# Reshaping a minibinder against a glucanase-associated carbohydrate-binding protein

A cysteine on one of the target's strands offers its backbone for hydrogen bonding, with tyrosines and leucines nearby. The target is an endo-1,3(4)-beta-glucanase 1 carbohydrate binding domain-containing protein from Sordariomycetidae, and its partner is a 73-residue minibinder. Every structure and binding effect here is computed, not measured.

Target: MTRFTLAAAALVGLASGVLGDLETCGPAQYDPAQYVCWDNQFLCPITAGEPLSNCAGACYSKFMYSCTNNVLALLPATETPFTLTVDNPALPIHGKPVTAAGRHWTLDGETSSYCPEQVGDACPPGDETVIVSTGGRVSMSVMVPGGQQAYLDPFWNMGYTQAHSAAIPAGSILDGFGAYEGGGFVNLNGNGWGWAACPPRASGGGGPGWNLVARNETNAEKYNECHPINLKINSLPSATFGAWQYT

Starting binder: MKEEKIRVRIRIIVIGPKPYAEVQVLDENGNIKMVIRVPRKDLEELLKKASKYVNKVLTFESKEELKEFLKKL

Predicted starting complex, target first:
Amino acid sequence: MTRFTLAAAALVGLASGVLGDLETCGPAQYDPAQYVCWDNQFLCPITAGEPLSNCAGACYSKFMYSCTNNVLALLPATETPFTLTVDNPALPIHGKPVTAAGRHWTLDGETSSYCPEQVGDACPPGDETVIVSTGGRVSMSVMVPGGQQAYLDPFWNMGYTQAHSAAIPAGSILDGFGAYEGGGFVNLNGNGWGWAACPPRASGGGGPGWNLVARNETNAEKYNECHPINLKINSLPSATFGAWQYT
Amino acid sequence: MKEEKIRVRIRIIVIGPKPYAEVQVLDENGNIKMVIRVPRKDLEELLKKASKYVNKVLTFESKEELKEFLKKL
């Protein structure tokens, strides 16, 4: 007989610093920094800056699901290229793009690209980071022959191959991503712990922008200065290329 | 001996590929003092088992009684 043990359950404690800011939801008081009240009876948590929506008593993320007539449905997969923006209204980088720079995905940086002079007027603009996702895998949307494969590296940061190279660090993960039309780009690896944004370090020679990390059960505790986020999909027309190559 | 009663509300949370039950432990005033997350693999099965408890305050006579109930979700 198989049973679910409490060893799989995670205990989450609540800390309240200021009691004067409580609100009411039916008979209960709650901290509006941590919960949202639906229909004066349903409390749903705020997760990664998203006040979760209510669907017939379930709290769900609009980055992955929709609710129609009290029925949850997974959003359809994307069919076109897209850009990504940070979604967490509590952060200064809310609404800022994912930016390809230094062979990695960064946040609110400067997209780094190159187009050979011989390509001429056919060069894409190269100032936006454009992504294509199919079947749980991800590529940069580029014109360079051979393309540029995106991957989750052994440190759980998103990277992409050099132009004209298939080299990927040993231990990288190539799949387990969901791209949902009208929703978000979701990291399904690591039991769905999602993404986090880490501020740039003042003392280091770090790259441009904030750092993007994929979370898992092991590393979720290591990023005390990092903030959970969603990545919103911004769809582009079919056959849109963001650059000749990202660098 | 006097046993401490435990009052909870249960919510179903779907924010990724794995749903979970959020068990909200309440204080005497009905405010949330602690949260227990109970992950599950199947959303449809979790909805079937837990939906009848949504919008209700459940009372358990002990931590052991609560643990046995959570195993059934």

Binder I12 and V14 pair their backbones with that cysteine, target C59. Each step makes substitutions in the reference, the best binder so far. Residues belong to the binder unless introduced as the target's.

## Step 1: E22Q and N31V

Q: E22 hydrogen-bonds to target Y35, and N31 to the backbone of target Q29. What do E22Q and N31V change?

A: Predicted binding is about the same, so the reference stays. Q22 only grazes target Y35 and P45, and V31 target L22 and Q29, suggesting those bonds contribute little here.

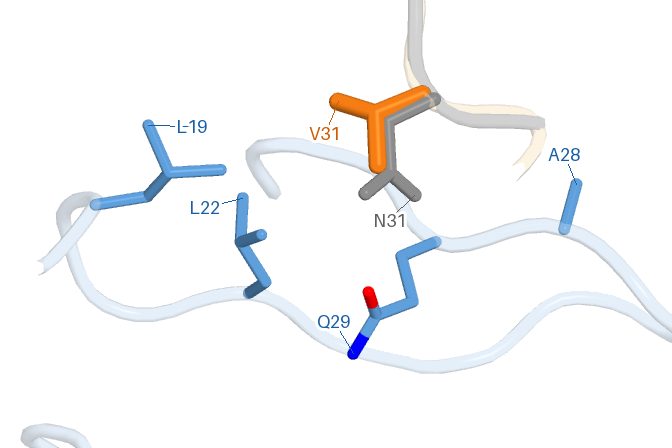
N31V (old side chain gray, new orange) beside target L19, L22, A28 and Q29 (blue). Dashes in these pictures mark polar contacts in a single prediction; only those that persist from model to model count as bonds in the text.

## Step 2: P17S and L47D

Q: Loop residue P17 rests on target L188, while helix residue L47 brushes target A58. How do P17S and L47D fare?

A: Predicted binding is much weaker, with no reliable pose. Polar side chains may be costly beside these nonpolar partners.

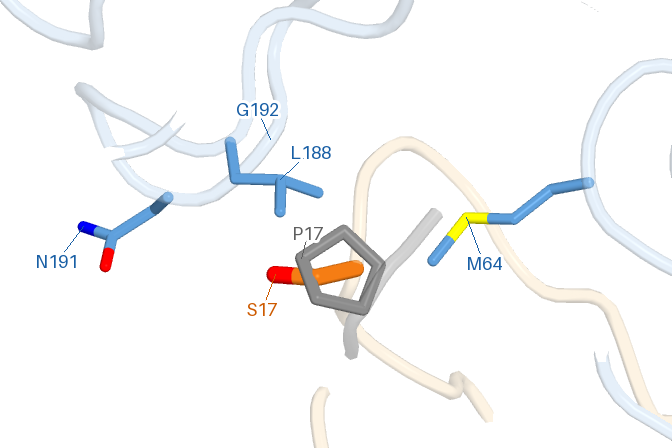
P17S near target M64, L188, N191 and G192.

## Step 3: V14T and L73M

Q: V14 sits against target Y60 and Y65, and L73 has no lasting contact. What about V14T with L73M?

A: The pair badly underperforms in silico and cannot be placed confidently. Threonine matches valine's shape, but its hydroxyl may be unwelcome against the rings.

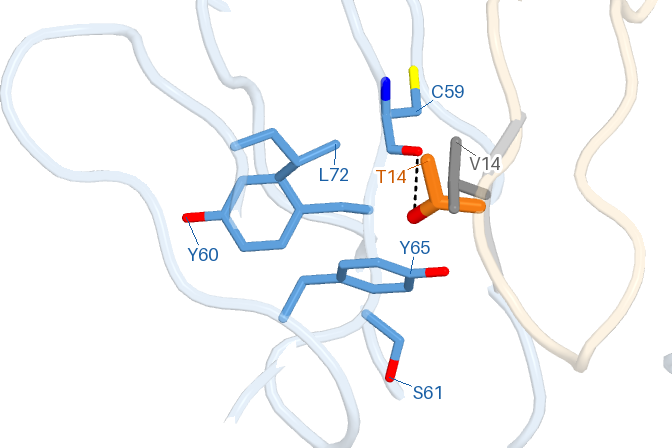
V14T beside target Y60, Y65 and L72.

## Step 4: R11A and L47R

Q: R11 lies against target F42 and hydrogen-bonds to target N54 and the L43 backbone. L47 grazes target A58. What follows from R11A and L47R?

A: Predicted binding is much stronger, making this the reference. A11 hardly reaches target L43, while R47 bonds to the backbones of target C55 and A56. In the shifted pose, R9, I13 and Q24 gain target L43, L52 and Y35, respectively. Arginine suits backbone carbonyls, and trimming position 11 may let the strand settle, but neither effect is isolated.

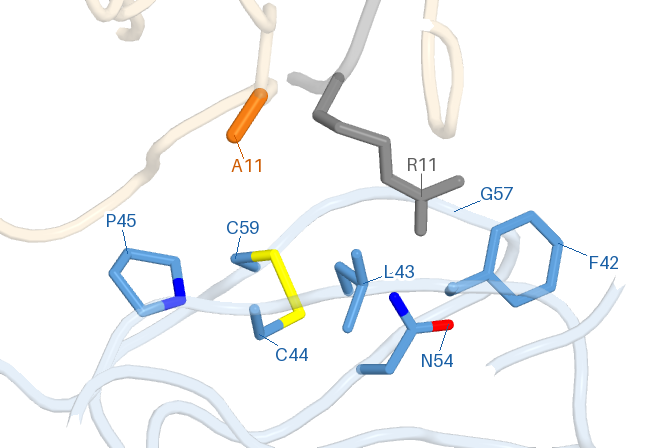
R11A near target F42, L43 and N54.

## Step 5: I12V, Q24I, R47L and N55I

Q: I12 contacts target A58 and C59. Q24 bonds to target Y35, R47 to target C55 and A56, and N55 to target Q41. How do I12V, Q24I, R47L and N55I compare?

A: This variant is predicted to bind far worse, and its placement is uncertain. Removing so much side-chain hydrogen bonding is a plausible cause.

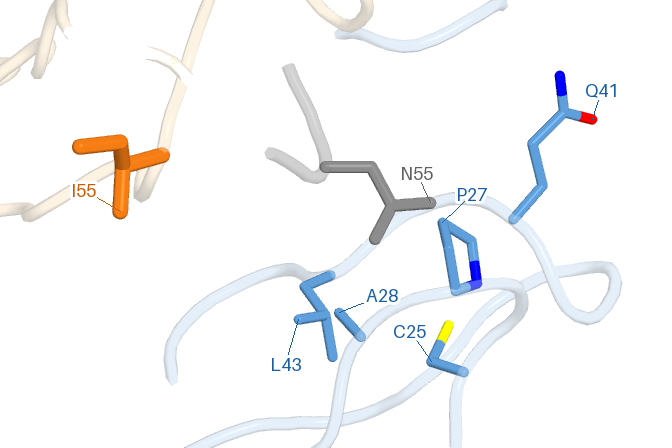
N55I near target P27, Q41 and L43.

## Step 6: I15E and R37Y

Q: I15 nestles against target L52, S61 and G192, and R37 against target W193. What do I15E and R37Y do?

A: They greatly weaken predicted binding. E15 bonds to target T47 and Y37 meets target R3, but the binder moves and Q24 loses target Y35. A charge beside target L52 may outweigh the new bond.

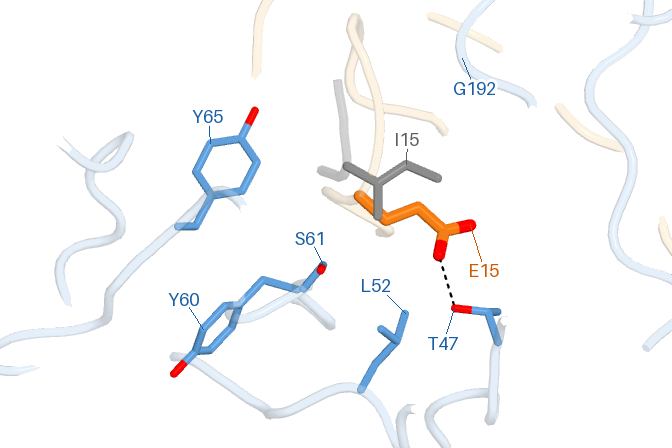
I15E among target T47, L52, S61 and G192.

## Step 7: Q24W and R37M

Q: Q24 bonds to target Y35, and R37 leans on target W193. What happens with Q24W and R37M?

A: Predicted binding falls sharply, leaving no dependable pose. Tryptophan may be too bulky here, though R37M could contribute.

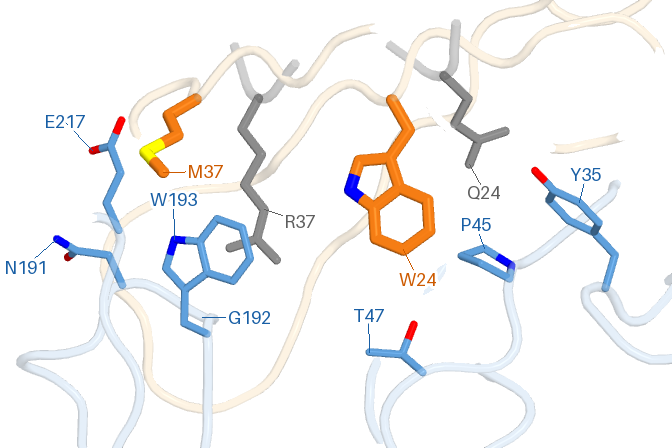
Q24W and R37M with target Y35, P45 and W193.

## Step 8: I13M and P17W

Q: I13 touches target P45, L52 and C59, and P17 touches target L188. Do I13M and P17W matter?

A: The variant underperforms in silico. Both positions keep their partners, but V14 loses target Y60, perhaps because the new side chains nudge the strand.

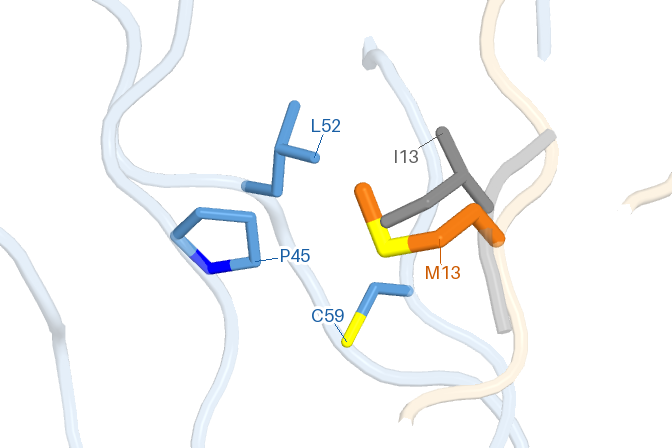
I13M against target P45, L52 and C59.

## Step 9: R9K and N55W

Q: R9 touches target L43 and bonds to target Q29, while N55 bonds to target Q41. Where do R9K and N55W lead?

A: To much weaker predicted binding. K9 meets target A28, W55 covers target Q41 and F42, and the shifted binder loses Q24's bond to target Y35. The new packing apparently cannot replace the hydrogen bonds.

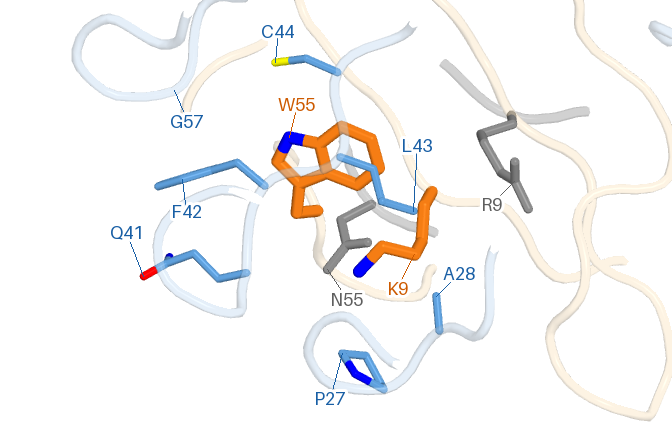
N55W and R9K near target A28, Q41, F42 and L43.

## Step 10: A11I, I15E, R47E and N55E

Q: A11 skims target L43, I15 contacts target L52, S61 and G192, and R47 and N55 bond to the target backbone. What comes of A11I, I15E, R47E and N55E?

A: The design is predicted to bind far worse, without a trustworthy pose. Charged glutamate cannot donate hydrogen bonds to carbonyls, which may be part of the reason.

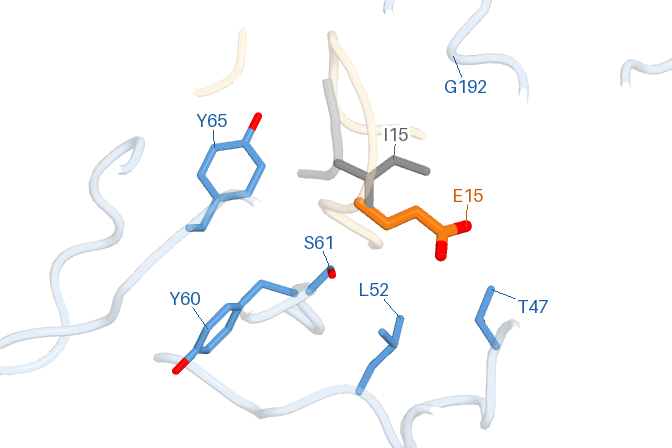
I15E beside target T47, L52 and S61.

## Step 11: V14W and P17I

Q: V14 fits against target Y60, Y65 and L72, and P17 against target L188. How are V14W and P17I received?

A: They underperform heavily in silico, and no clear pose emerges. Tryptophan may crowd the neighboring backbone pairing.

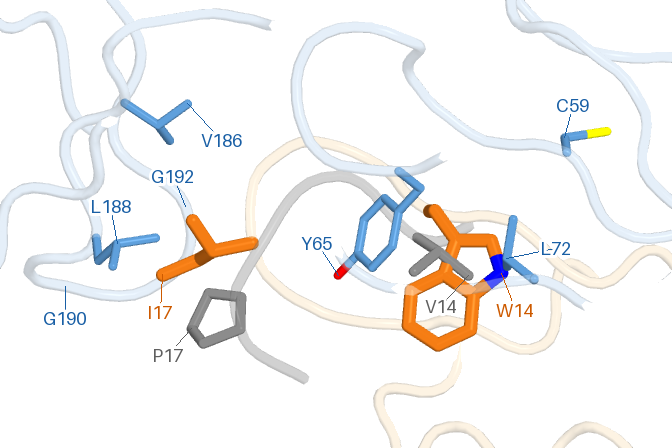
V14W and P17I with target Y65, L72 and L188.

## Step 12: R37I and L43W

Q: R37 contacts target W193, and the binder's own L43 contacts target L72. What is the effect of R37I and L43W?

A: Predicted binding is far weaker. W43 keeps target L72, while I37 meets target R3 and F4. The shifted pose breaks contacts with target L43 and L52 and the bond to target Y35, possibly explaining the drop.

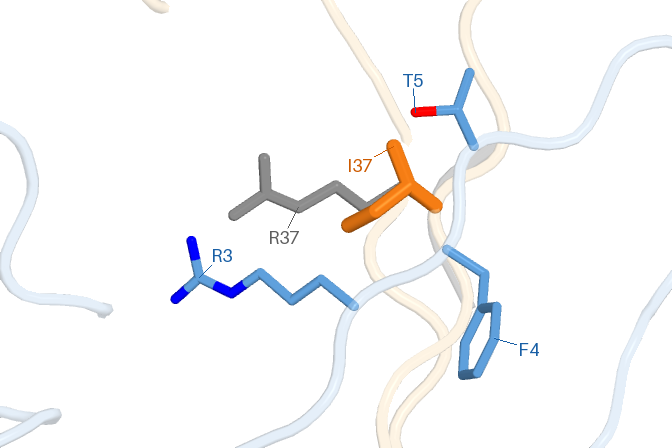
R37I beside target R3, F4 and T5.

## Step 13: Q24R and N31V

Q: Q24 bonds to target Y35, and N31 now only brushes target D31 and Q34. What do Q24R and N31V bring?

A: The pair outperforms in silico and becomes the reference. R24 lies along target Y35 and bonds to the target L43 backbone, while V31 meets target L22. As the pose shifts, E22 regains target Y35 and M34 finds target L11, though R9, I13 and R37 lose contacts. Arginine's reach may help, but N31V could share the credit.

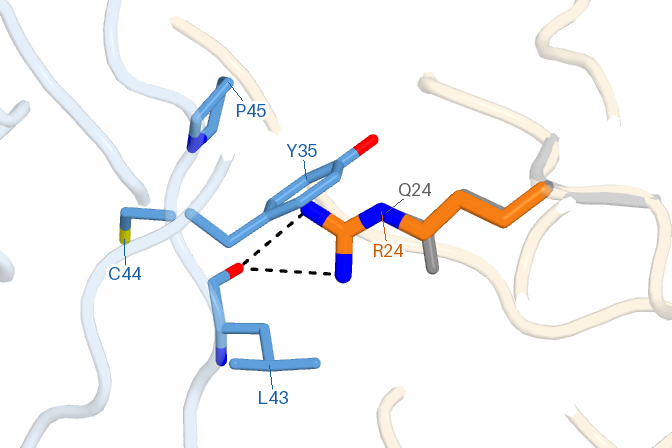
Q24R with target Y35, L43, C44 and P45.

## Step 14: I12L, E22S, V25A and R47K

Q: I12 touches target A58 and pairs with target C59, and E22 bonds to target Y35. V25 and R47 currently lack stable contacts. How do I12L, E22S, V25A and R47K perform?

A: Far worse in silico. The binder shifts, L12 merely grazes target C59, S22 loses its partner, and K47 meets target A58. Disturbed strand pairing is one likely cause.

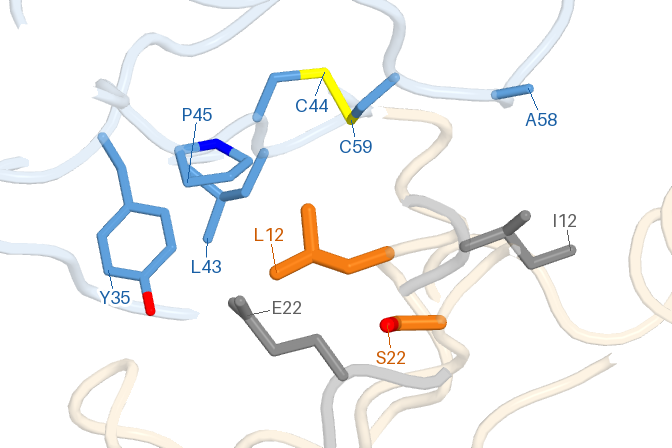
I12L and E22S near target Y35, A58 and C59.

## Step 15: R24K and K33Y

Q: R24 holds target Y35 and L43, while K33 skims target T2 and L14. What about R24K with K33Y?

A: Predicted binding is much weaker, and the pose is unresolved. Lysine keeps the charge, so arginine's flat, hydrogen-bonding tip may matter, unless K33Y is responsible.

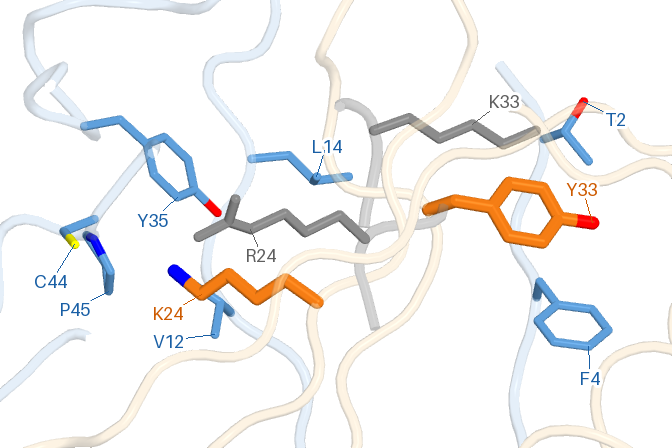
R24K and K33Y with target T2, L14 and Y35.

## Step 16: V14L and K33N

Q: V14 touches target Y60, Y65 and L72, and K33 makes only glancing contacts. Do V14L and K33N make a difference?

A: Predicted binding is essentially unchanged, and the reference stands. L14 retains the backbone pairing and both tyrosines, while N33 has no lasting partner. Leucine appears to fit.

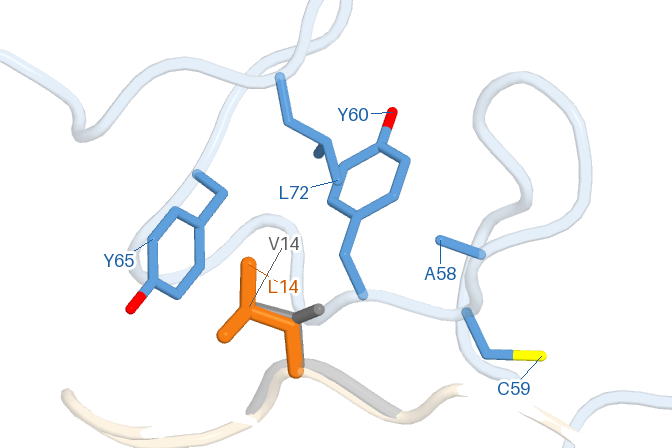
V14L against target Y60, Y65 and L72.

## Step 17: R9Q, I13V, V14L and P17R

Q: I13 rests on target P45 and C59, and V14 on target Y60, Y65 and L72. R9 grazes target P27 and A28, and P17 the area around target L188. What results from R9Q, I13V, V14L and P17R?

A: The variant is predicted to bind better and becomes the reference. V13 and L14 keep those packing partners, Q9 stays peripheral, and R17 settles on target L188. N29, G30 and I32 gain backbone bonds to target Q29, while I15 loses target L52 and I32 loses target Y35. The added bonds may explain the gain, which no single substitution can claim.

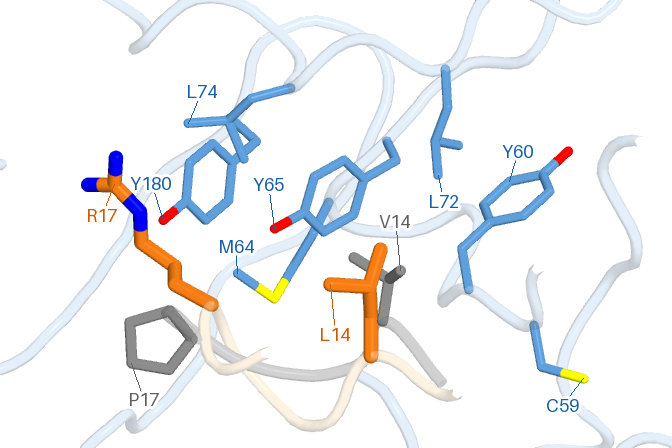
V14L and P17R near target Y60, M64, Y65 and L72.

## The resulting design

The best design comes from step 17 and is predicted to bind far better than the start. It carries R9Q, R11A, I13V, V14L, P17R, Q24R, N31V and L47R.

Final binder: MKEEKIRVQIAIVLIGRKPYAEVRVLDENGVIKMVIRVPRKDLEELRKKASKYVNKVLTFESKEELKEFLKKL

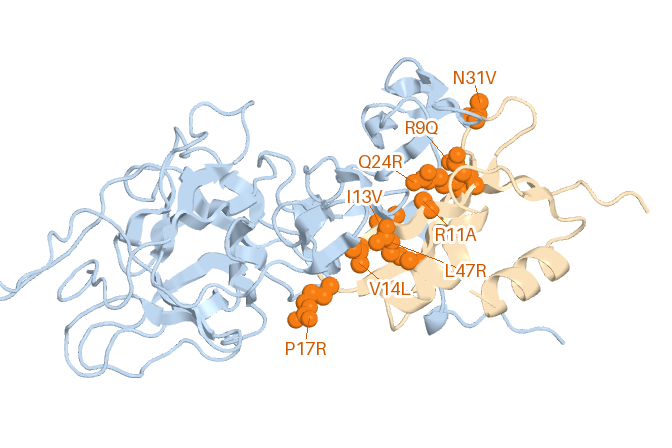
The whole complex, with the target pale blue, the binder pale orange and substituted side chains as orange spheres.

## What this target wants

The predictions favor an aliphatic strand paired with target C59: isoleucine at 12 and 15, valine or isoleucine at 13, and valine or leucine at 14 against target Y60 and Y65. Around it, they favor alanine at 11, E22 bonding to target Y35, and arginines at 24 and 47 reaching the target backbone. N55 rests on target Q41 and F42, loop 29–32 holds target Q29, and V35 and R37 pair with the target strand spanning A10 to G13.

They disfavor variants with threonine or tryptophan at 14, glutamate at 15, acids at 47, or isoleucine, tryptophan or lysine at 24. Each of these came with other substitutions, so the individual warnings remain inferences.